# Changing a minibinder against a WXG100 family protein

Our target was a WXG100 family type VII secretion target from Actinomycetes.

Target sequence: MRPQELYGQVGMTHEVLSGIVDQLRQLVASAEVWDRSALTVDDSSVMTVDGCVDSVIEELRSCADSLDLAVGHAEAAWSASSRIGDQGK

Starting minibinder: MTPVEQLEAFVAQDKQLLAAIESLIAFKENFKDSEDNDLRSLARKILKAMKRLARMLKAAIRRSEIFLAGNRARAARQ

Predicted structure:
């Protein structure tokens, strides 16, 4: 892959990942304000409404945190790719 | 918006995010050809995180769909 193509691909990846992190954070925030008194679980469920909602929130929060790490790696790769042209690659 | 409608929108948004993530996993091929060892290493880390994210999001979607189904059934009986 040519250096110009690598730089563009890494930059696009960084932008898309950052947008996905923002959307995950918004989904977590929306679930945090659900009216739990208006929700239910299956009659046979051993899990409470609070347990179900908390599990969804924590799973999505963990997703967002994991993706934040990938955003950091993409940012570092993007910075490194801009330097390849300077080094004569 | 009703609680069922909120859950429906939530699940739909989760699925849209999963589709976007799966598209980015295919992007890994653009990093594999890098001649720079550091860029290849960073691409591997990104890919690992994205595959983990896809698995976690799929599990969250399945849990949310079960929760939605229960709430739809109760609403239909009322």
């Amino acid at each position: 892959m040519r250096p110009q193509e690598l730089y563009g691909q890494v930059g696009m990846t960084h932008e898309v990942l950052s947008g996905i992190v923002d959307q995950l954070r918004q989904l977590v925030a929306s679930a945090e304000v659900w009216d739990r008194s208006a929700l239910t679980v299956d009659d046979s469920s051993v899990m409470t409404v609070d347990g179900c909602v908390d599990s969804v929130i924590e799973e999505l929060r963990s997703c967002a945190d994991s993706l934040d790490l990938a955003v950091g790696h993409a940012e570092a790769a993007w910075s490194a790719s801009s330097r390849i042209g300077d080094q004569g690659k | 918006m009703t609680p069922v409608e909120q859950l429906e929108a939530f699940v739909a948004q989760d699925k849209q995010l999963l589709a976007a993530i799966e598209s980015l996993i295919a992007f890994k091929e653009n990093f594999k050809d890098s001649e720079d060892n550091d860029l290849r290493s960073l691409a591997r880390k990104i890919l690992k995180a994205m595959k983990r994210l896809a698995r976690m999001l799929k599990a969250a979607i399945r849990r949310s769909e079960i929760f939605l189904a229960g709430n739809r059934a109760r609403a239909a009986r009322q």

Every structure here was modeled, and every effect on binding was an estimate, untested by experiment.

## 1. I21Y/A49G

We began with I21Y/A49G, which was predicted to greatly weaken the association relative to the starting binder, our first working design. Binder I21 had rested against target I20, while binder A49 had only grazed target A70. The mutant could not be placed reliably. Tyrosine may have crowded the interface, or glycine may have loosened the second helix.

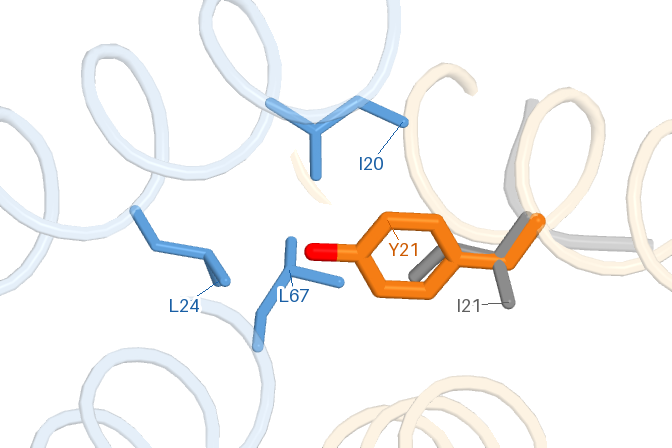
Binder I21Y, laid onto the earlier pose, with the old side chain gray, the new one orange, and target I20, L24 and L67 blue. Only one of the repeated predictions is pictured each time, with dashes for its possible hydrogen bonds; the text counts only contacts that most of the models share.

## 2. Q13D/N71W

Next came the binder carrying Q13D/N71W, which fell far below the working design in predicted binding. Binder Q13 had leaned on target L27, and binder N71 had met target L39 and T40, hydrogen bonding to the latter's backbone. No dependable pose emerged. A charge beside leucine, or a bulky ring against that target loop, could have been responsible.

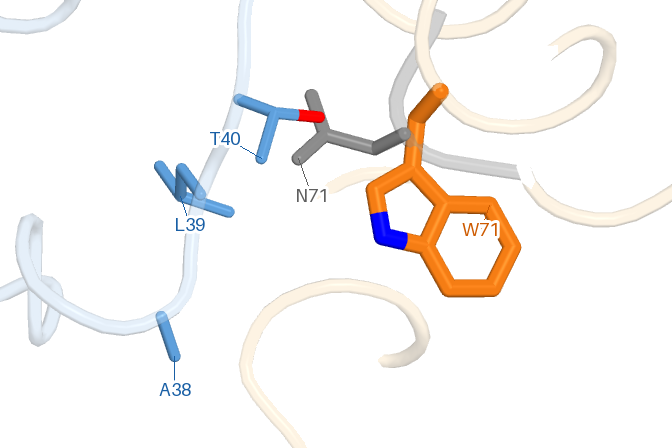
Binder N71W with target A38, L39 and T40.

## 3. A20L/D36M

Applied to the working design, A20L/D36M was predicted to be highly detrimental to binding. Neither A20, in the binder's first helix, nor D36, in its loop, had touched the target steadily, yet the mutant found no convincing placement. The contacts did not explain this loss.

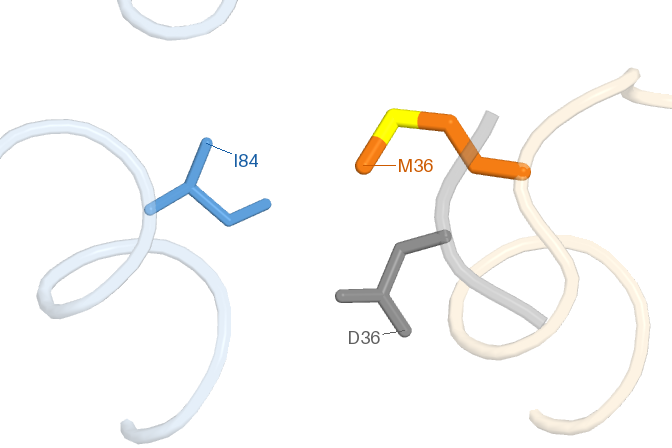
Binder D36M, laid onto the earlier pose, with target I84.

## 4. L7R/K45D

Relative to the working design, L7R/K45D sharply weakened the modeled association. Binder L7 had nestled against target W34 and L39, and binder K45 had lain along target H73. The new pose was uncertain. Arginine plausibly brought an unwelcome charge to a greasy patch, though aspartate also lacked lysine's reach.

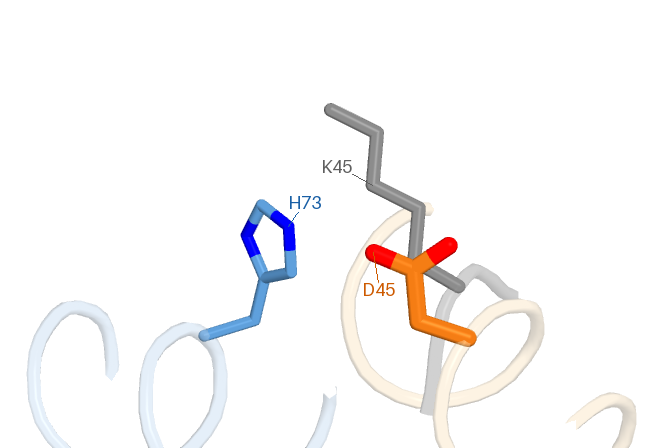
Binder K45D with target H73.

## 5. L17M/I21V

The binder carrying L17M/I21V underperformed the working design in predicted binding. On its first helix, L17 had fitted against target I20, Q23 and L24, with binder I21 sharing target I20. Both replacements stayed hydrophobic, but no reliable pose remained, suggesting that shape mattered at one or both positions.

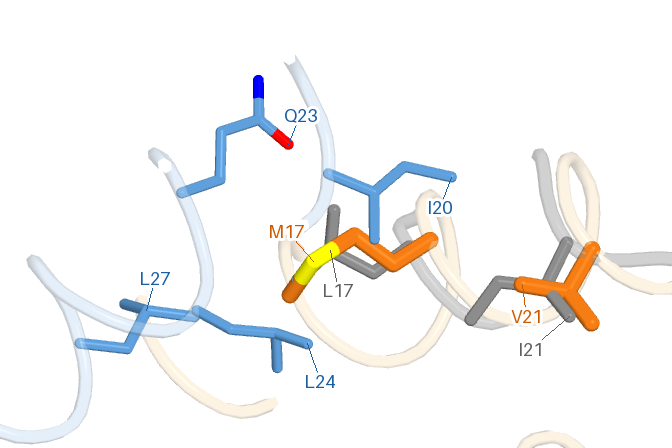
Binder L17M/I21V with target I20, Q23, L24 and L27.

## 6. D14E

On its own, D14E was predicted to be highly beneficial for binding, and this mutant became the working design. Before and after, this first-helix residue only brushed target L27 and L60, so the contacts offered no explanation. Glutamate generally suits a helix better than aspartate, and its extra length may have let the charge escape those leucines.

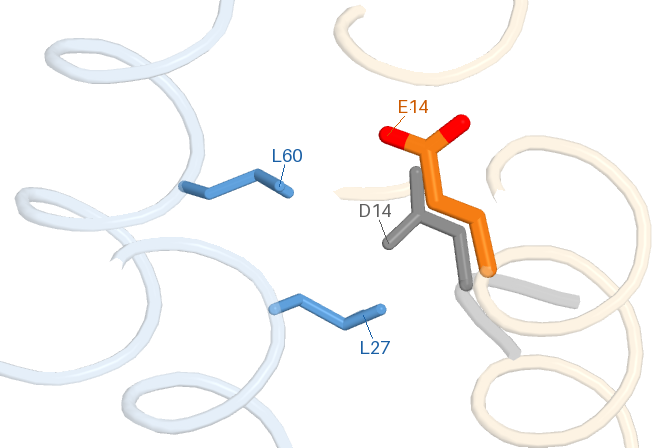
Binder D14E with target L27 and L60.

## 7. F10V

Against that new working design, F10V greatly weakened the predicted association. Binder F10 had reached from the first helix to target L27, A31, W34, V56 and L60. Valine kept only W34. Because this change came alone, the inference was unusually direct: that hydrophobic pocket seemed to need a large side chain.

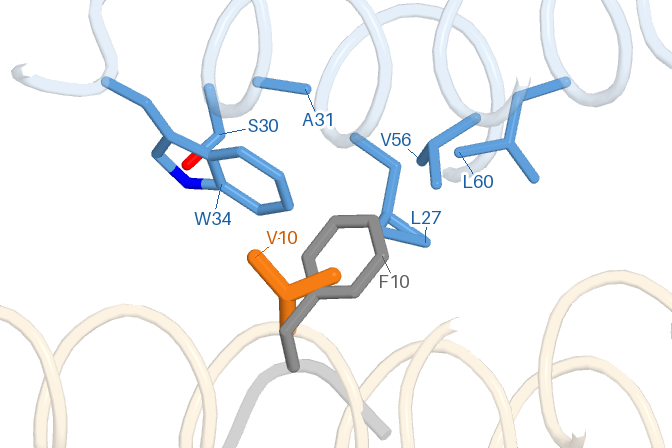
Binder F10V with target L27, S30, A31, W34, V56 and L60.

## 8. E14F/F31Y

Then came E14F/F31Y, which trailed the working design by a wide margin in computed binding. Binder F14 pressed against target L27 and L60, which glutamate had merely skimmed, while binder position 31 kept target M1. Despite some gains elsewhere, binder L7 lost target L39, binder F10 lost target V56, and binder R52 lost its hydrogen bond to target S66. The added ring may have disturbed its neighbors, although neither change was isolated.

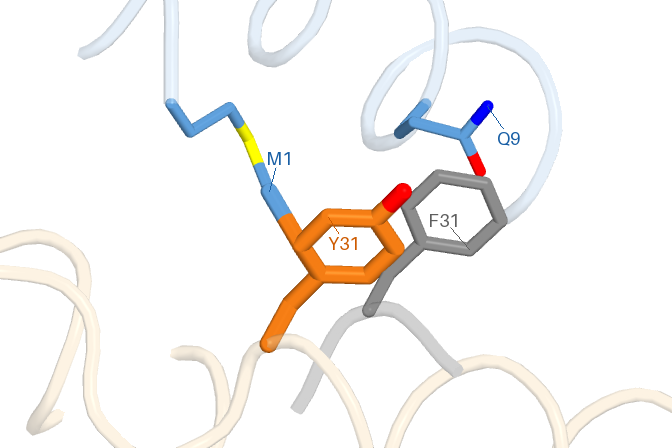
Binder F31Y with target M1 and Q9.

## 9. Q6L/E35K

Applied to the working design, Q6L/E35K was predicted to be roughly neutral for binding and was not kept. Leucine at binder position 6 touched target W34 as glutamine had, and binder loop position 35 made no lasting contact with either charge. The interface apparently gained nothing new.

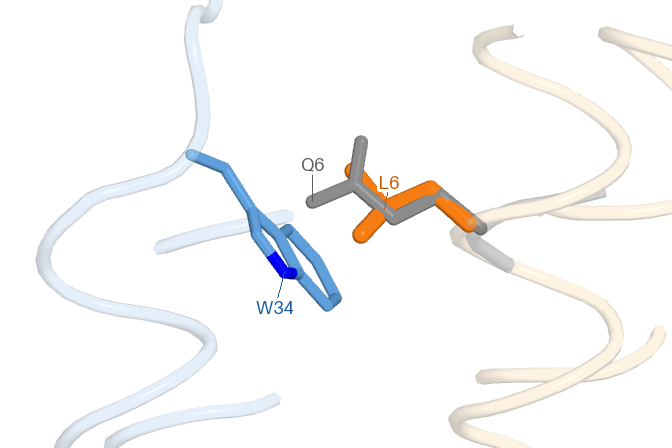
Binder Q6L with target W34.

## 10. L53G/M56H

Relative to the working design, L53G/M56H greatly strengthened the predicted association, and both second-helix changes were carried forward. Binder H56 retained methionine's contacts with target S62 and C63 and added a hydrogen bond to target E59. Binder G53 only grazed target C63, S66 and L67, where leucine had sat against C63 and L67.

Meanwhile, binder I21, K45 and A49 picked up target L67, H73 and A70, respectively, although binder R52 lost its bond to target S66. Removing bulk may have let the helices settle closer, but the credit belonged to the pair.

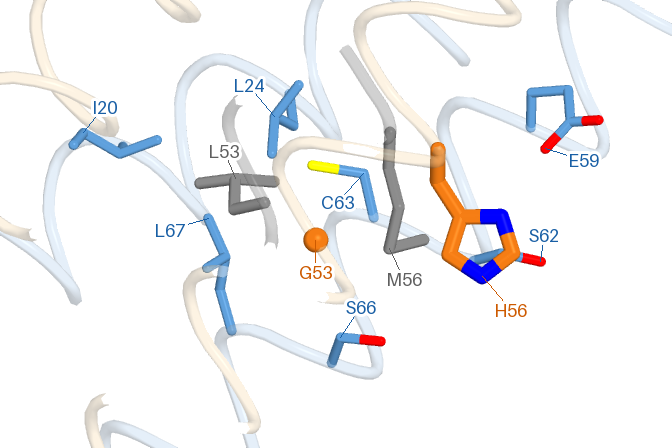
Binder L53G/M56H with target residues including E59, S62, C63, S66 and L67.

## 11. L7M/A49M

The mutant carrying L7M/A49M fell short of the updated working design in predicted binding. Binder M49 added target L69 to alanine's contact with target A70. However, binder M7 kept target W34 while losing target L39, and binder P3 and Q6 let go of target A38 and W34. Loosening at that end perhaps outweighed the gain.

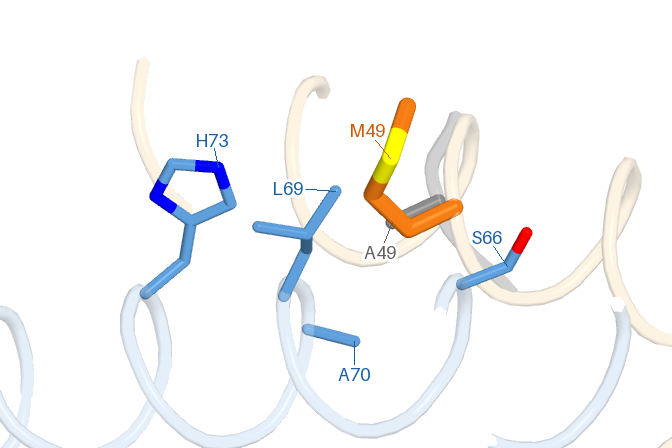
Binder A49M with target S66, L69, A70 and H73.

## 12. A49G/L57R

In the same working design, A49G/L57R was predicted to be severely detrimental to binding. Binder A49 and L57 had touched target A70 and C63, respectively, and the mutant had no trustworthy pose. Burying arginine was a plausible cost, but so was glycine's flexibility, which had also featured in the first mutant.

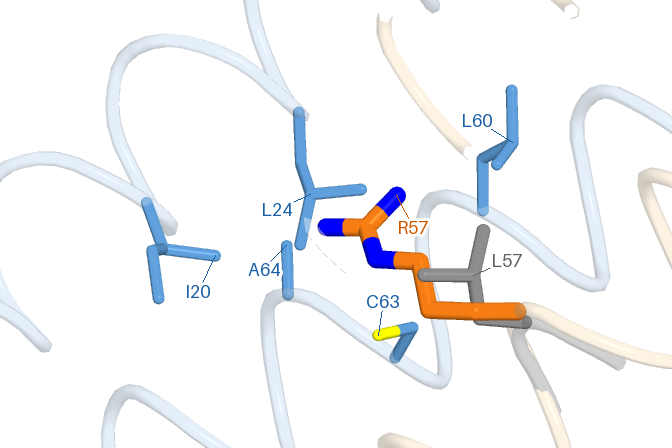
Binder L57R, laid onto the earlier pose, with target I20, L24, L60, C63 and A64.

## 13. L42K/A49L

Compared with the working design, L42K/A49L left the modeled association about the same and was set aside. Binder L49 kept target A70, added target L69 and made a backbone hydrogen bond to target S66. Binder K42 held target A76 and A77 but lost leucine's contact with target H73. Gain and loss may have canceled.

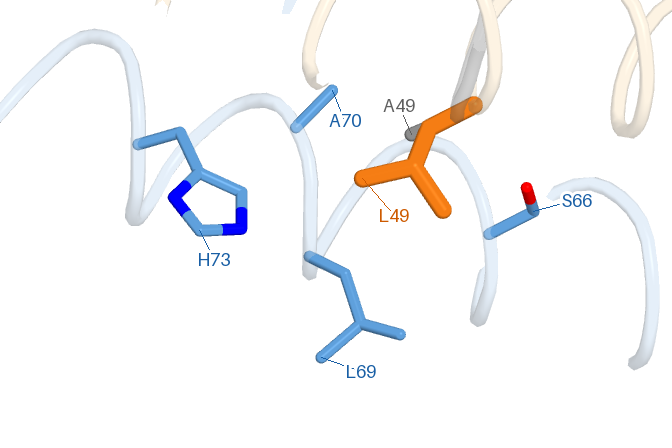
Binder A49L with target S66, L69, A70 and H73.

## 14. K28W/F67L

The binder carrying K28W/F67L outperformed the working design in predicted binding and took its place. Binder K28 had touched target T13; tryptophan kept that contact, hydrogen bonded to it and reached target V10. Binder L67 retained target V49, C52 and V53, giving up phenylalanine's contacts with target W34, L39, T40 and V41, while binder I66 gained target C52. Tryptophan's broad ring, leucine's smaller footprint or both may have helped, despite lost contacts near the binder's N-terminus.

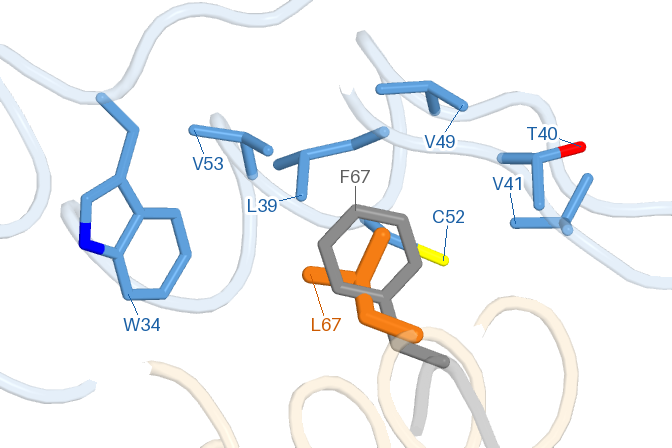
Binder F67L with target W34, L39, T40, V41, V49, C52 and V53.

## 15. F10W/H56Y

Added to this working design, F10W/H56Y was predicted to be about neutral for binding and was not retained. Binder W10 met the same target pocket as phenylalanine, consistent with a need for bulk. Binder Y56 kept target S62 and C63 but lost histidine's hydrogen bond to target E59, suggesting that this bond was dispensable, at least in this pairing.

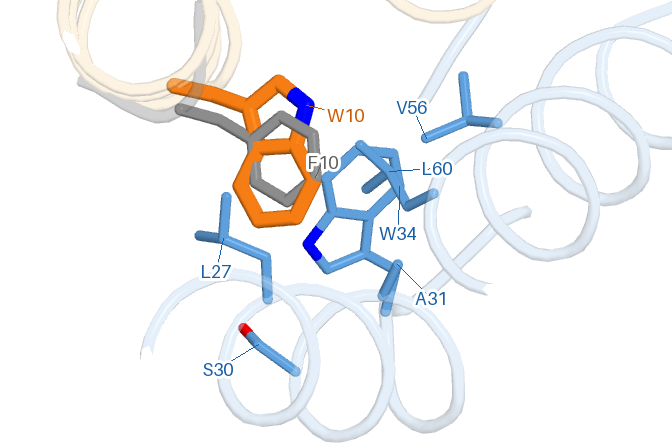
Binder F10W with target L27, S30, A31, W34, V56 and L60.

## 16. L17I/N71T

Relative to the working design, L17I/N71T scarcely altered the predicted association and was not adopted. Binder I17 preserved leucine's contacts with target I20, Q23 and L24. Binder T71 lost asparagine's contact with target L39 but still hydrogen bonded to the backbone of target T40. Each replacement seemed to cover its predecessor's main job.

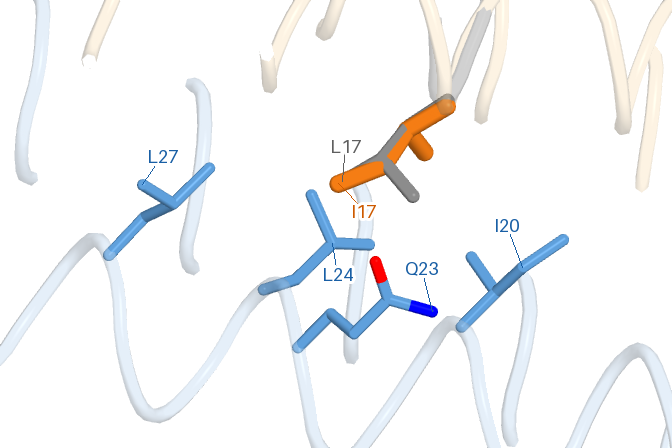
Binder L17I with target I20, Q23, L24 and L27.

## What the predictions favored

The best design overall carried D14E/K28W/L53G/M56H/F67L and far surpassed the start in predicted binding, with a confidently modeled interface.

Final sequence: MTPVEQLEAFVAQEKQLLAAIESLIAFWENFKDSEDNDLRSLARKILKAMKRGARHLKAAIRRSEILLAGNRARAARQ

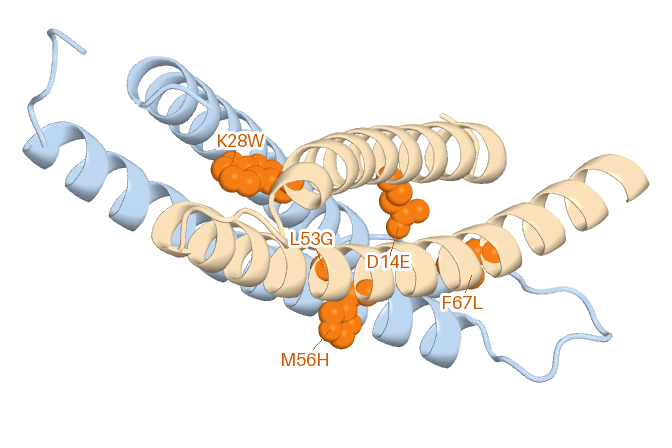
The whole final complex, with the target pale blue, the binder pale orange and the side chains that differ from the start as orange spheres.

So what did this target want? On the binder's first helix, the predictions favored a large aromatic at position 10 for the pocket around target W34, aliphatic residues at 17 and 21 against target I20, and glutamate over aspartate at 14. On the second, they favored glycine at 53 paired with histidine at 56 near target C63, and a compact polar residue at 71 bonding to the backbone of target T40. Binder W28 and L67 were favored together, near opposite ends of the interface.

The clearest thing to avoid was shrinking binder F10. Paired changes also cast suspicion on arginine at binder positions 7 and 57, aromatic rings at 14, 21 and 71, and glycine at 49. Extra contacts alone did not guarantee better predicted binding; each side chain apparently had to fit without displacing its neighbors.